Engineer: The target is a cyclic nucleotide-binding domain-containing protein from Micrococcales.

Target sequence: MPPDLDLYWQNYDRTLATIRAERPSTFAGLKLILDRFEPPSSGDAFFPGGADDTLALALMSAGWSVDFEEADYLYTAVHPKSGAVIQHVEGDLYCLLEGTVPSATDSPRSH

Starting nanobody, numbered sequentially: QVQLQESGGGLVQAGGSLRLSCAVSGIDVSSAVIYWYRQAPGKQRELVAIILRSGVAAYADSAKGRFTISRDNTKNTVYLQMDNLKPEDTAVYYCNAFRRRTNYWGQGTQVTVSS

Analyst: Every structure and binding outcome here is a prediction, not a measurement.

Engineer: Take R53P, in the binder's CDR2. Arg53 forms salt bridges with target Asp67 and Glu69, and also meets Asp67 through packing and a backbone hydrogen bond.

Analyst: Computed binding goes down sharply. Proline keeps only the packing against Asp67. It has neither a positive charge nor a backbone NH, which likely explains the loss beside these acidic residues.

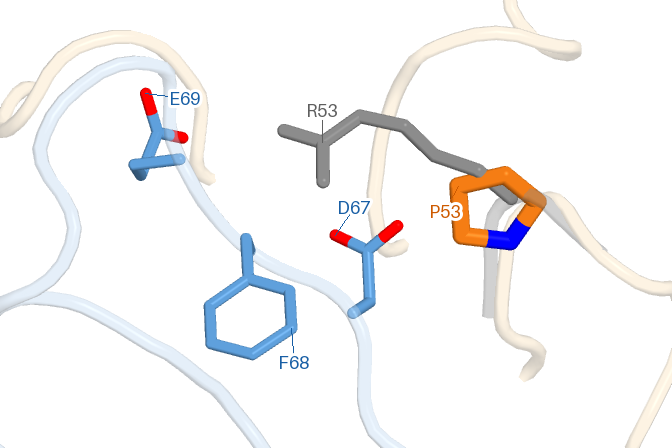
R53P beside target Asp67, Phe68 and Glu69, with the old side chain gray, the new one orange and target residues blue. The close-ups each come from a single predicted structure, whose polar contacts are dashed; the description keeps to bonds found in a majority of the models.

Engineer: What about L52M? Binder Leu52, also in CDR2, rests on the target's strand residues Ser65, Asp67, Thr76 and Val78.

Analyst: It is inferior by the predicted score. Methionine loses Thr76, and neighboring contacts rearrange. Branched leucine may fill this patch better than a flexible, unbranched chain.

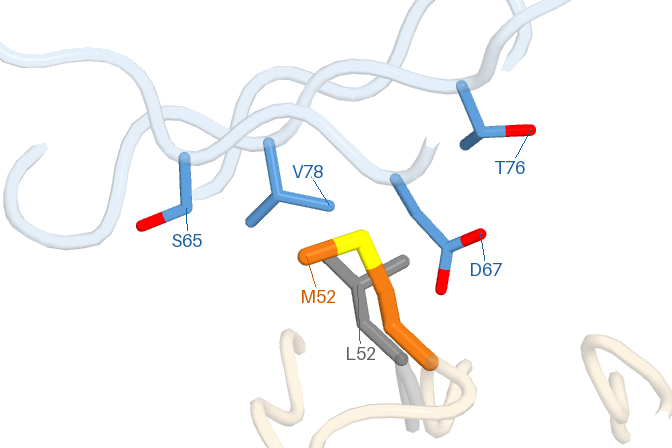
L52M with target Ser65, Asp67, Thr76 and Val78.

Engineer: And F98L, in CDR3, where the binder's phenylalanine lies against target Glu69?

Analyst: Computed binding goes up, making this the best design so far. Leucine still touches Glu69. Binder Arg101 gains a backbone hydrogen bond to Glu69, while losing its packing on target Glu70 and its salt bridge to Glu90. The smaller side chain may let the loop settle against Glu69.

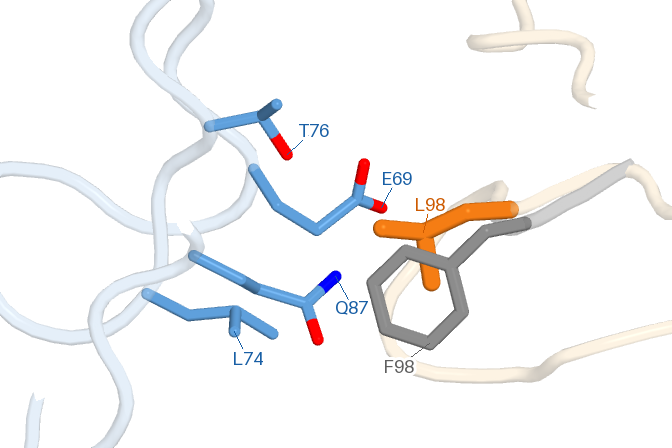
F98L with target Glu69, Leu74, Thr76 and Gln87.

Engineer: With Leu98 carried forward, how does R53Y fare? It replaces the arginine paired with target Asp67 and Glu69.

Analyst: It is far inferior by the predicted score, with no reliable binding arrangement. Tyrosine can donate a hydrogen bond but cannot form salt bridges, so the missing charge probably matters.

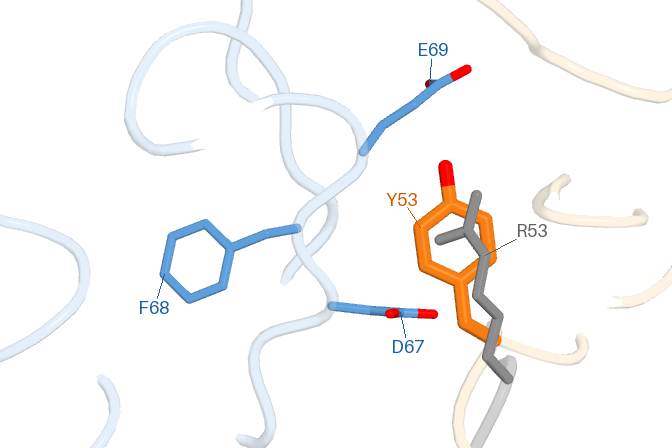
R53Y with target Asp67, Phe68 and Glu69.

Engineer: Consider L52F+Y59S in CDR2. Binder Leu52 covers the patch around target Val78, while Tyr59 only grazes target Gly83 and Leu97.

Analyst: Computed binding drops steeply, and the binder's placement becomes uncertain. Phenylalanine may crowd the strands, or losing tyrosine may unsettle CDR2; the effects cannot be separated.

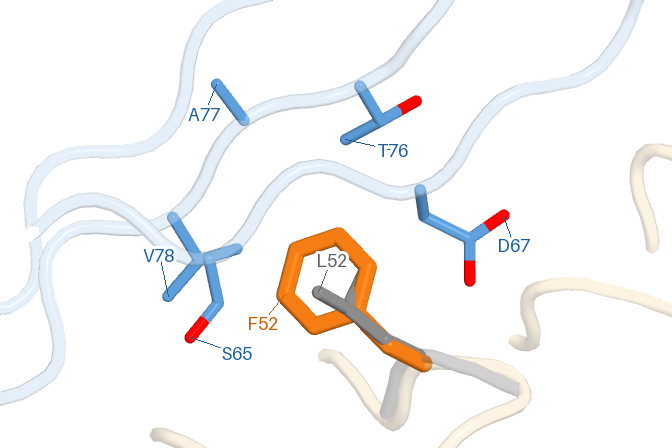
L52F, with the variant overlaid on the earlier design's pose, near target Ser65, Asp67, Thr76, Ala77 and Val78.

Engineer: What happens with V33H+R99Y? Binder Val33 in CDR1 brushes target Asp67, and Arg99 in CDR3 brushes Glu69.

Analyst: Computed binding falls a long way, leaving no dependable model of the complex. Such light contacts explain little, though added bulk or lost charge near the acids could contribute.

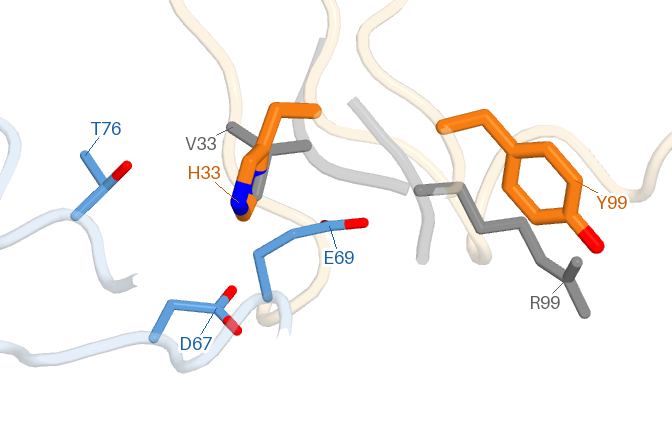
V33H+R99Y with target Asp67, Glu69 and Thr76.

Engineer: And I50F+L98Q? Binder Ile50 in CDR2 sits against target Val85, and Leu98 against Glu69.

Analyst: By the predicted score, the variant is much inferior, and its docking is unresolved. A ring may not fit beside Val85, or polar glutamine may replace leucine's packing poorly.

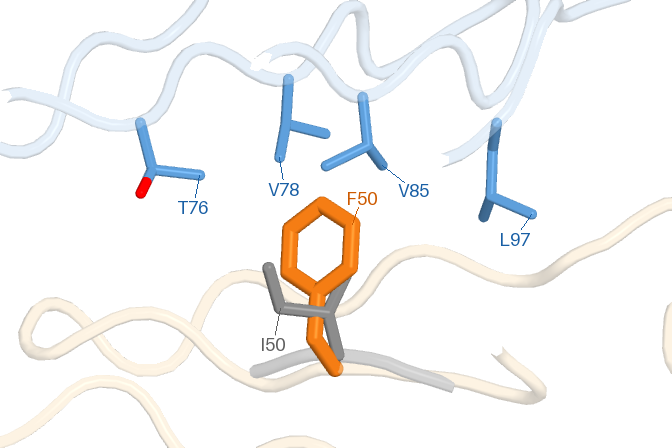
I50F, overlaid on the earlier design's pose, near target Thr76, Val78, Val85 and Leu97.

Engineer: Take I34L+R101G. Binder Ile34 in CDR1 has no consistent target contact. Arg101 has its backbone bond to target Glu69, a salt bridge to Glu70 and packing on Leu74.

Analyst: This variant is superior by the predicted score and becomes the best design so far. Gly101 keeps the backbone bond without the side-chain contacts, Leu34 makes no lasting contact, and binder Tyr35 loses its hydrogen bond to target Gln87. The contacts don't explain the gain. Glycine might ease the loop's bend or leucine improve internal packing, but neither earns individual credit.

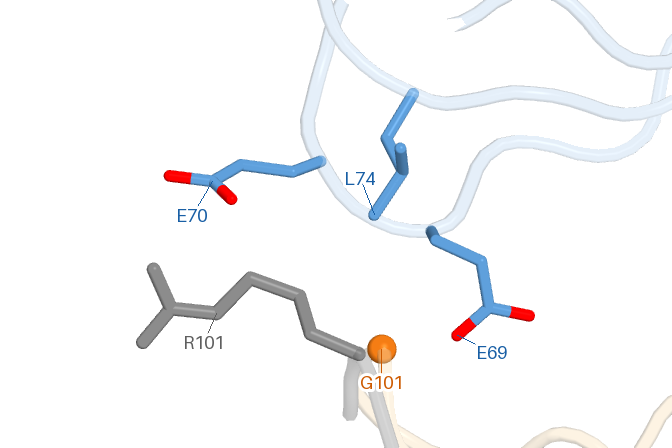
R101G with target Glu69, Glu70 and Leu74.

Engineer: Keeping both substitutions, what does L52I do? Binder Leu52 still spans target Ser65, Asp67, Thr76 and Val78.

Analyst: Computed binding holds about level, so leucine stays. Isoleucine touches only Asp67 and Val78. A branched hydrophobic side chain of this size apparently suffices, even without the Thr76 contact that methionine also lost.

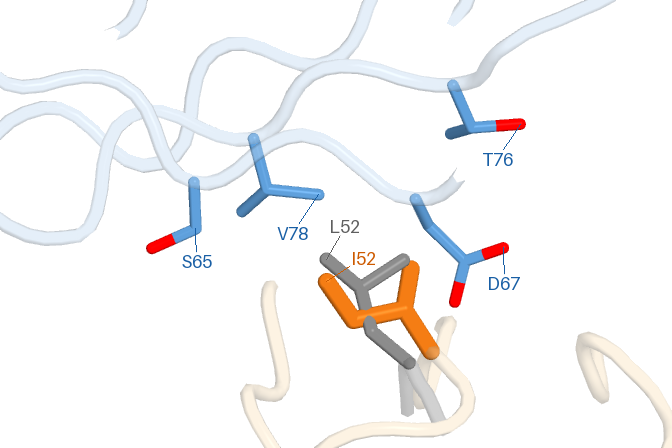
L52I with target Ser65, Asp67, Thr76 and Val78.

Engineer: How about L52R+L98G, replacing the binder's leucines on the target's Val78 patch and on Glu69?

Analyst: Computed binding goes down heavily, and no trustworthy pose emerges. Arginine puts a long, charged chain on a partly nonpolar surface, while glycine removes side-chain packing. Either could be responsible.

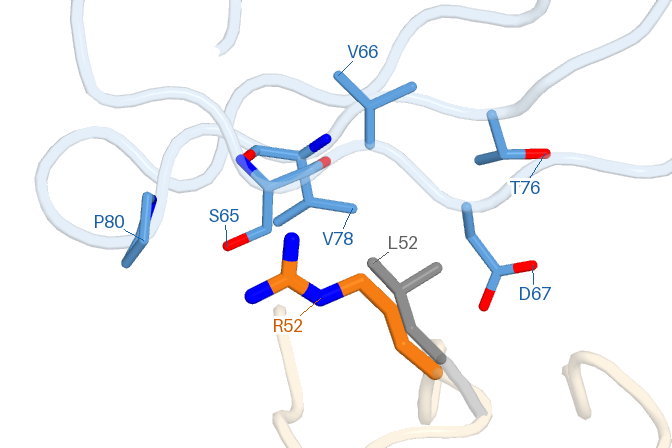
L52R, overlaid on the earlier design's pose, near target Ser65, Val66, Asp67, Thr76, Val78 and Pro80.

Engineer: And I50L+R53W? Binder Ile50 contacts target Val85, and Arg53 pairs with Asp67 and Glu69.

Analyst: The predicted score puts it far below the best design so far, with no settled placement. Given the earlier single substitutions, losing arginine is the likelier cause, which leaves Leu50 unjudged.

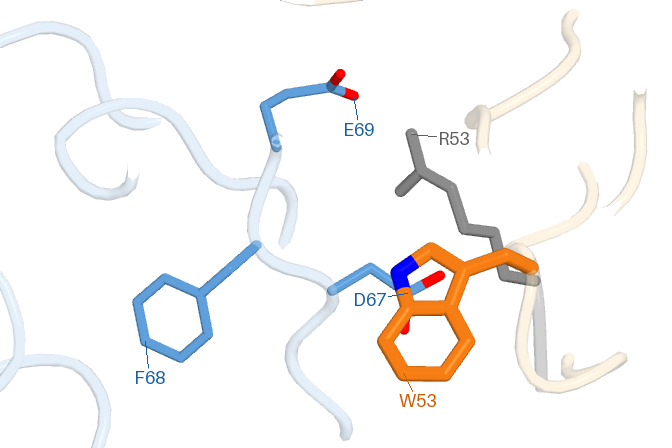
R53W with target Asp67, Phe68 and Glu69.

Engineer: What of L52N+R53Y, changing both the binder's leucine over target Val78 and its arginine at Asp67 and Glu69?

Analyst: Again computed binding plunges, and the complex is poorly defined. R53Y alone did that in an earlier background, so this says little about asparagine.

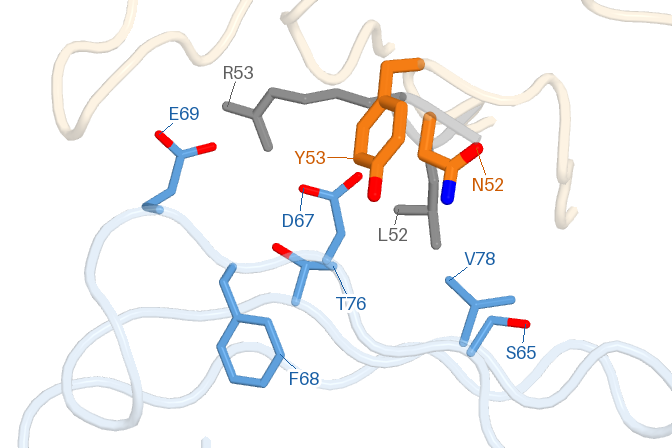
L52N+R53Y, overlaid on the earlier design's pose, near target Ser65, Asp67, Phe68, Glu69, Thr76 and Val78.

Engineer: Consider V33R+A58I. Binder Val33 now skims target Asp67 and Glu69, and Ala58 in CDR2 lies against Gly83.

Analyst: It is greatly inferior by the predicted score and cannot be placed reliably. Both substitutions add bulk, so crowding at either site may outweigh any attraction between arginine and the acids.

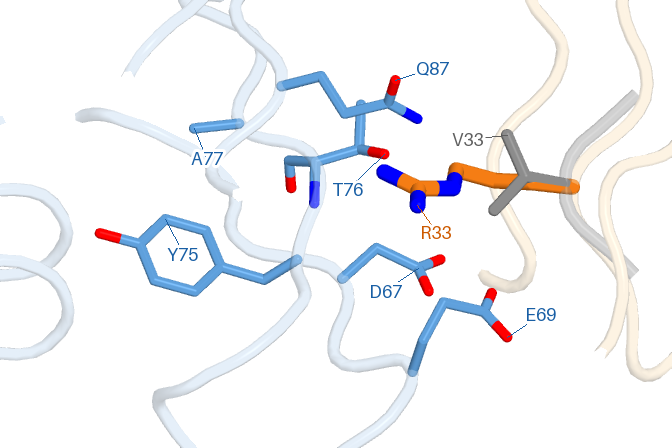
V33R, overlaid on the earlier design's pose, near target Asp67, Glu69, Tyr75, Thr76, Ala77 and Gln87.

Engineer: How does S54K+L98F do? Binder Ser54 in CDR2 hardly reaches target Asp67, and Leu98 leans on Glu69.

Analyst: Computed binding goes down a great deal. Lysine only grazes Asp67 and phenylalanine still touches Glu69, but binder Gly101 loses its backbone bond to Glu69. The ring is a suspect, since that bond appeared when it was removed, though lysine may contribute.

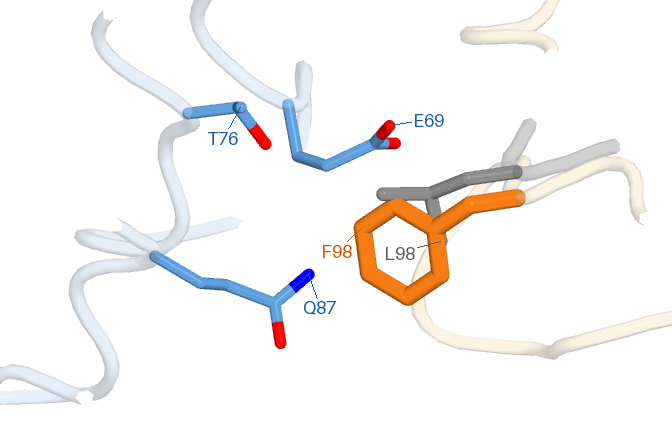
L98F with target Glu69, Thr76 and Gln87.

Engineer: And L98H, at that same binder contact with target Glu69?

Analyst: The variant is inferior by the predicted score. Histidine hydrogen-bonds to Glu69, while binder Arg53 loses its salt bridge there and gains a hydrogen bond to the backbone of target Phe68. Histidine may compete with arginine for the glutamate, making a poor trade.

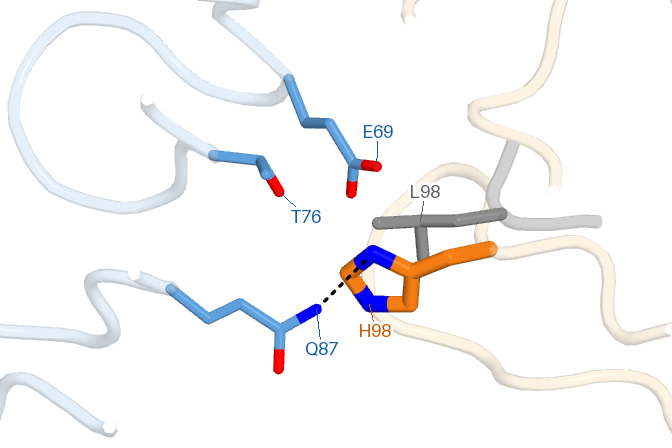
L98H with target Glu69, Thr76 and Gln87.

Engineer: What about V33H alone? The binder's valine makes only glancing contact with target Asp67 and Glu69.

Analyst: Computed binding drops sharply, with no credible pose. Histidine is therefore damaging without R99Y. Despite valine's light contact, there may be little room for anything larger.

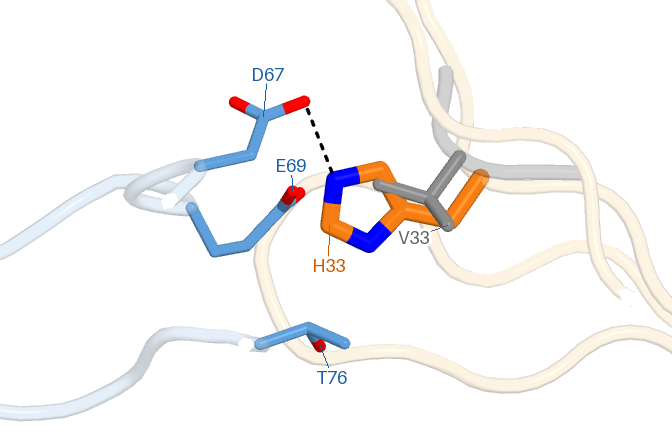
V33H with target Asp67, Glu69 and Thr76.

Engineer: And L98F alone, replacing the binder's leucine against target Glu69?

Analyst: By the predicted score it is far inferior. Phenylalanine touches Glu69, but binder Gly101 again loses its backbone bond, so neither loss requires S54K. The ring probably holds CDR3 out of its preferred position.

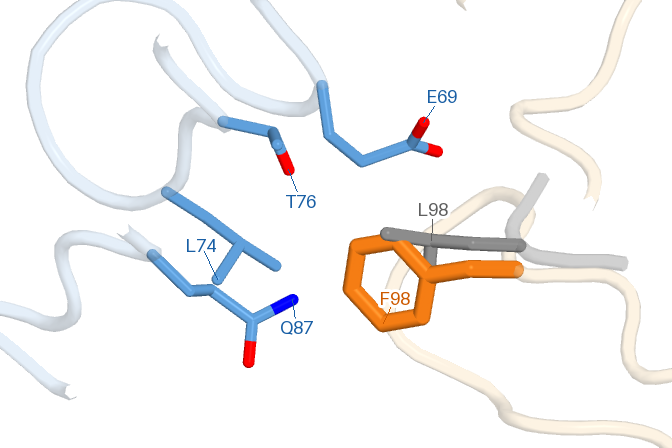
L98F with target Glu69, Leu74, Thr76 and Gln87.

Engineer: Which design comes out best overall?

Analyst: The one carrying I34L+F98L+R101G. Its computed binding is far above the start's, and its interface is predicted with confidence.

Final sequence: QVQLQESGGGLVQAGGSLRLSCAVSGIDVSSAVLYWYRQAPGKQRELVAIILRSGVAAYADSAKGRFTISRDNTKNTVYLQMDNLKPEDTAVYYCNALRRGTNYWGQGTQVTVSS

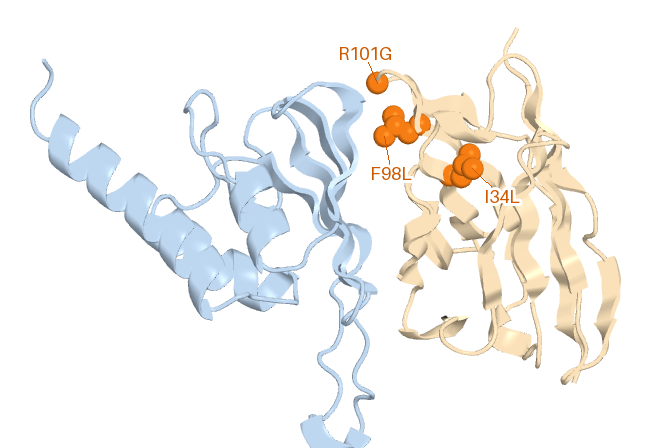
The whole final complex, with the target pale blue, the binder pale orange and side chains that differ from the start as orange spheres.

Engineer: What does this target want from a binder?

Analyst: The predictions favor arginine at binder position 53, pairing with target Asp67 and Glu69, and a branched hydrophobic residue, leucine or isoleucine, at 52 over target Val78. In CDR3 they favor leucine at 98, with the backbones of Arg100 and Gly101 hydrogen-bonding to target Glu69. Gly101 is supported only together with Leu34.

The modelled interface also rests on binder Ile50 against target Val85, Val56 against Ser65 and Val78, and Ala58 against Gly83. From the binder's framework, Leu47 meets target Leu96 and Leu97, and Lys64 hydrogen-bonds to Ser82 and Thr100. None of these binder positions is varied alone, so their preferences remain open.

The predictions argue against removing Arg53, using methionine at 52, placing phenylalanine or histidine at 98, or enlarging Val33 to histidine. They favor compact packing that preserves the existing bonds to the target's Asp67 and Glu69.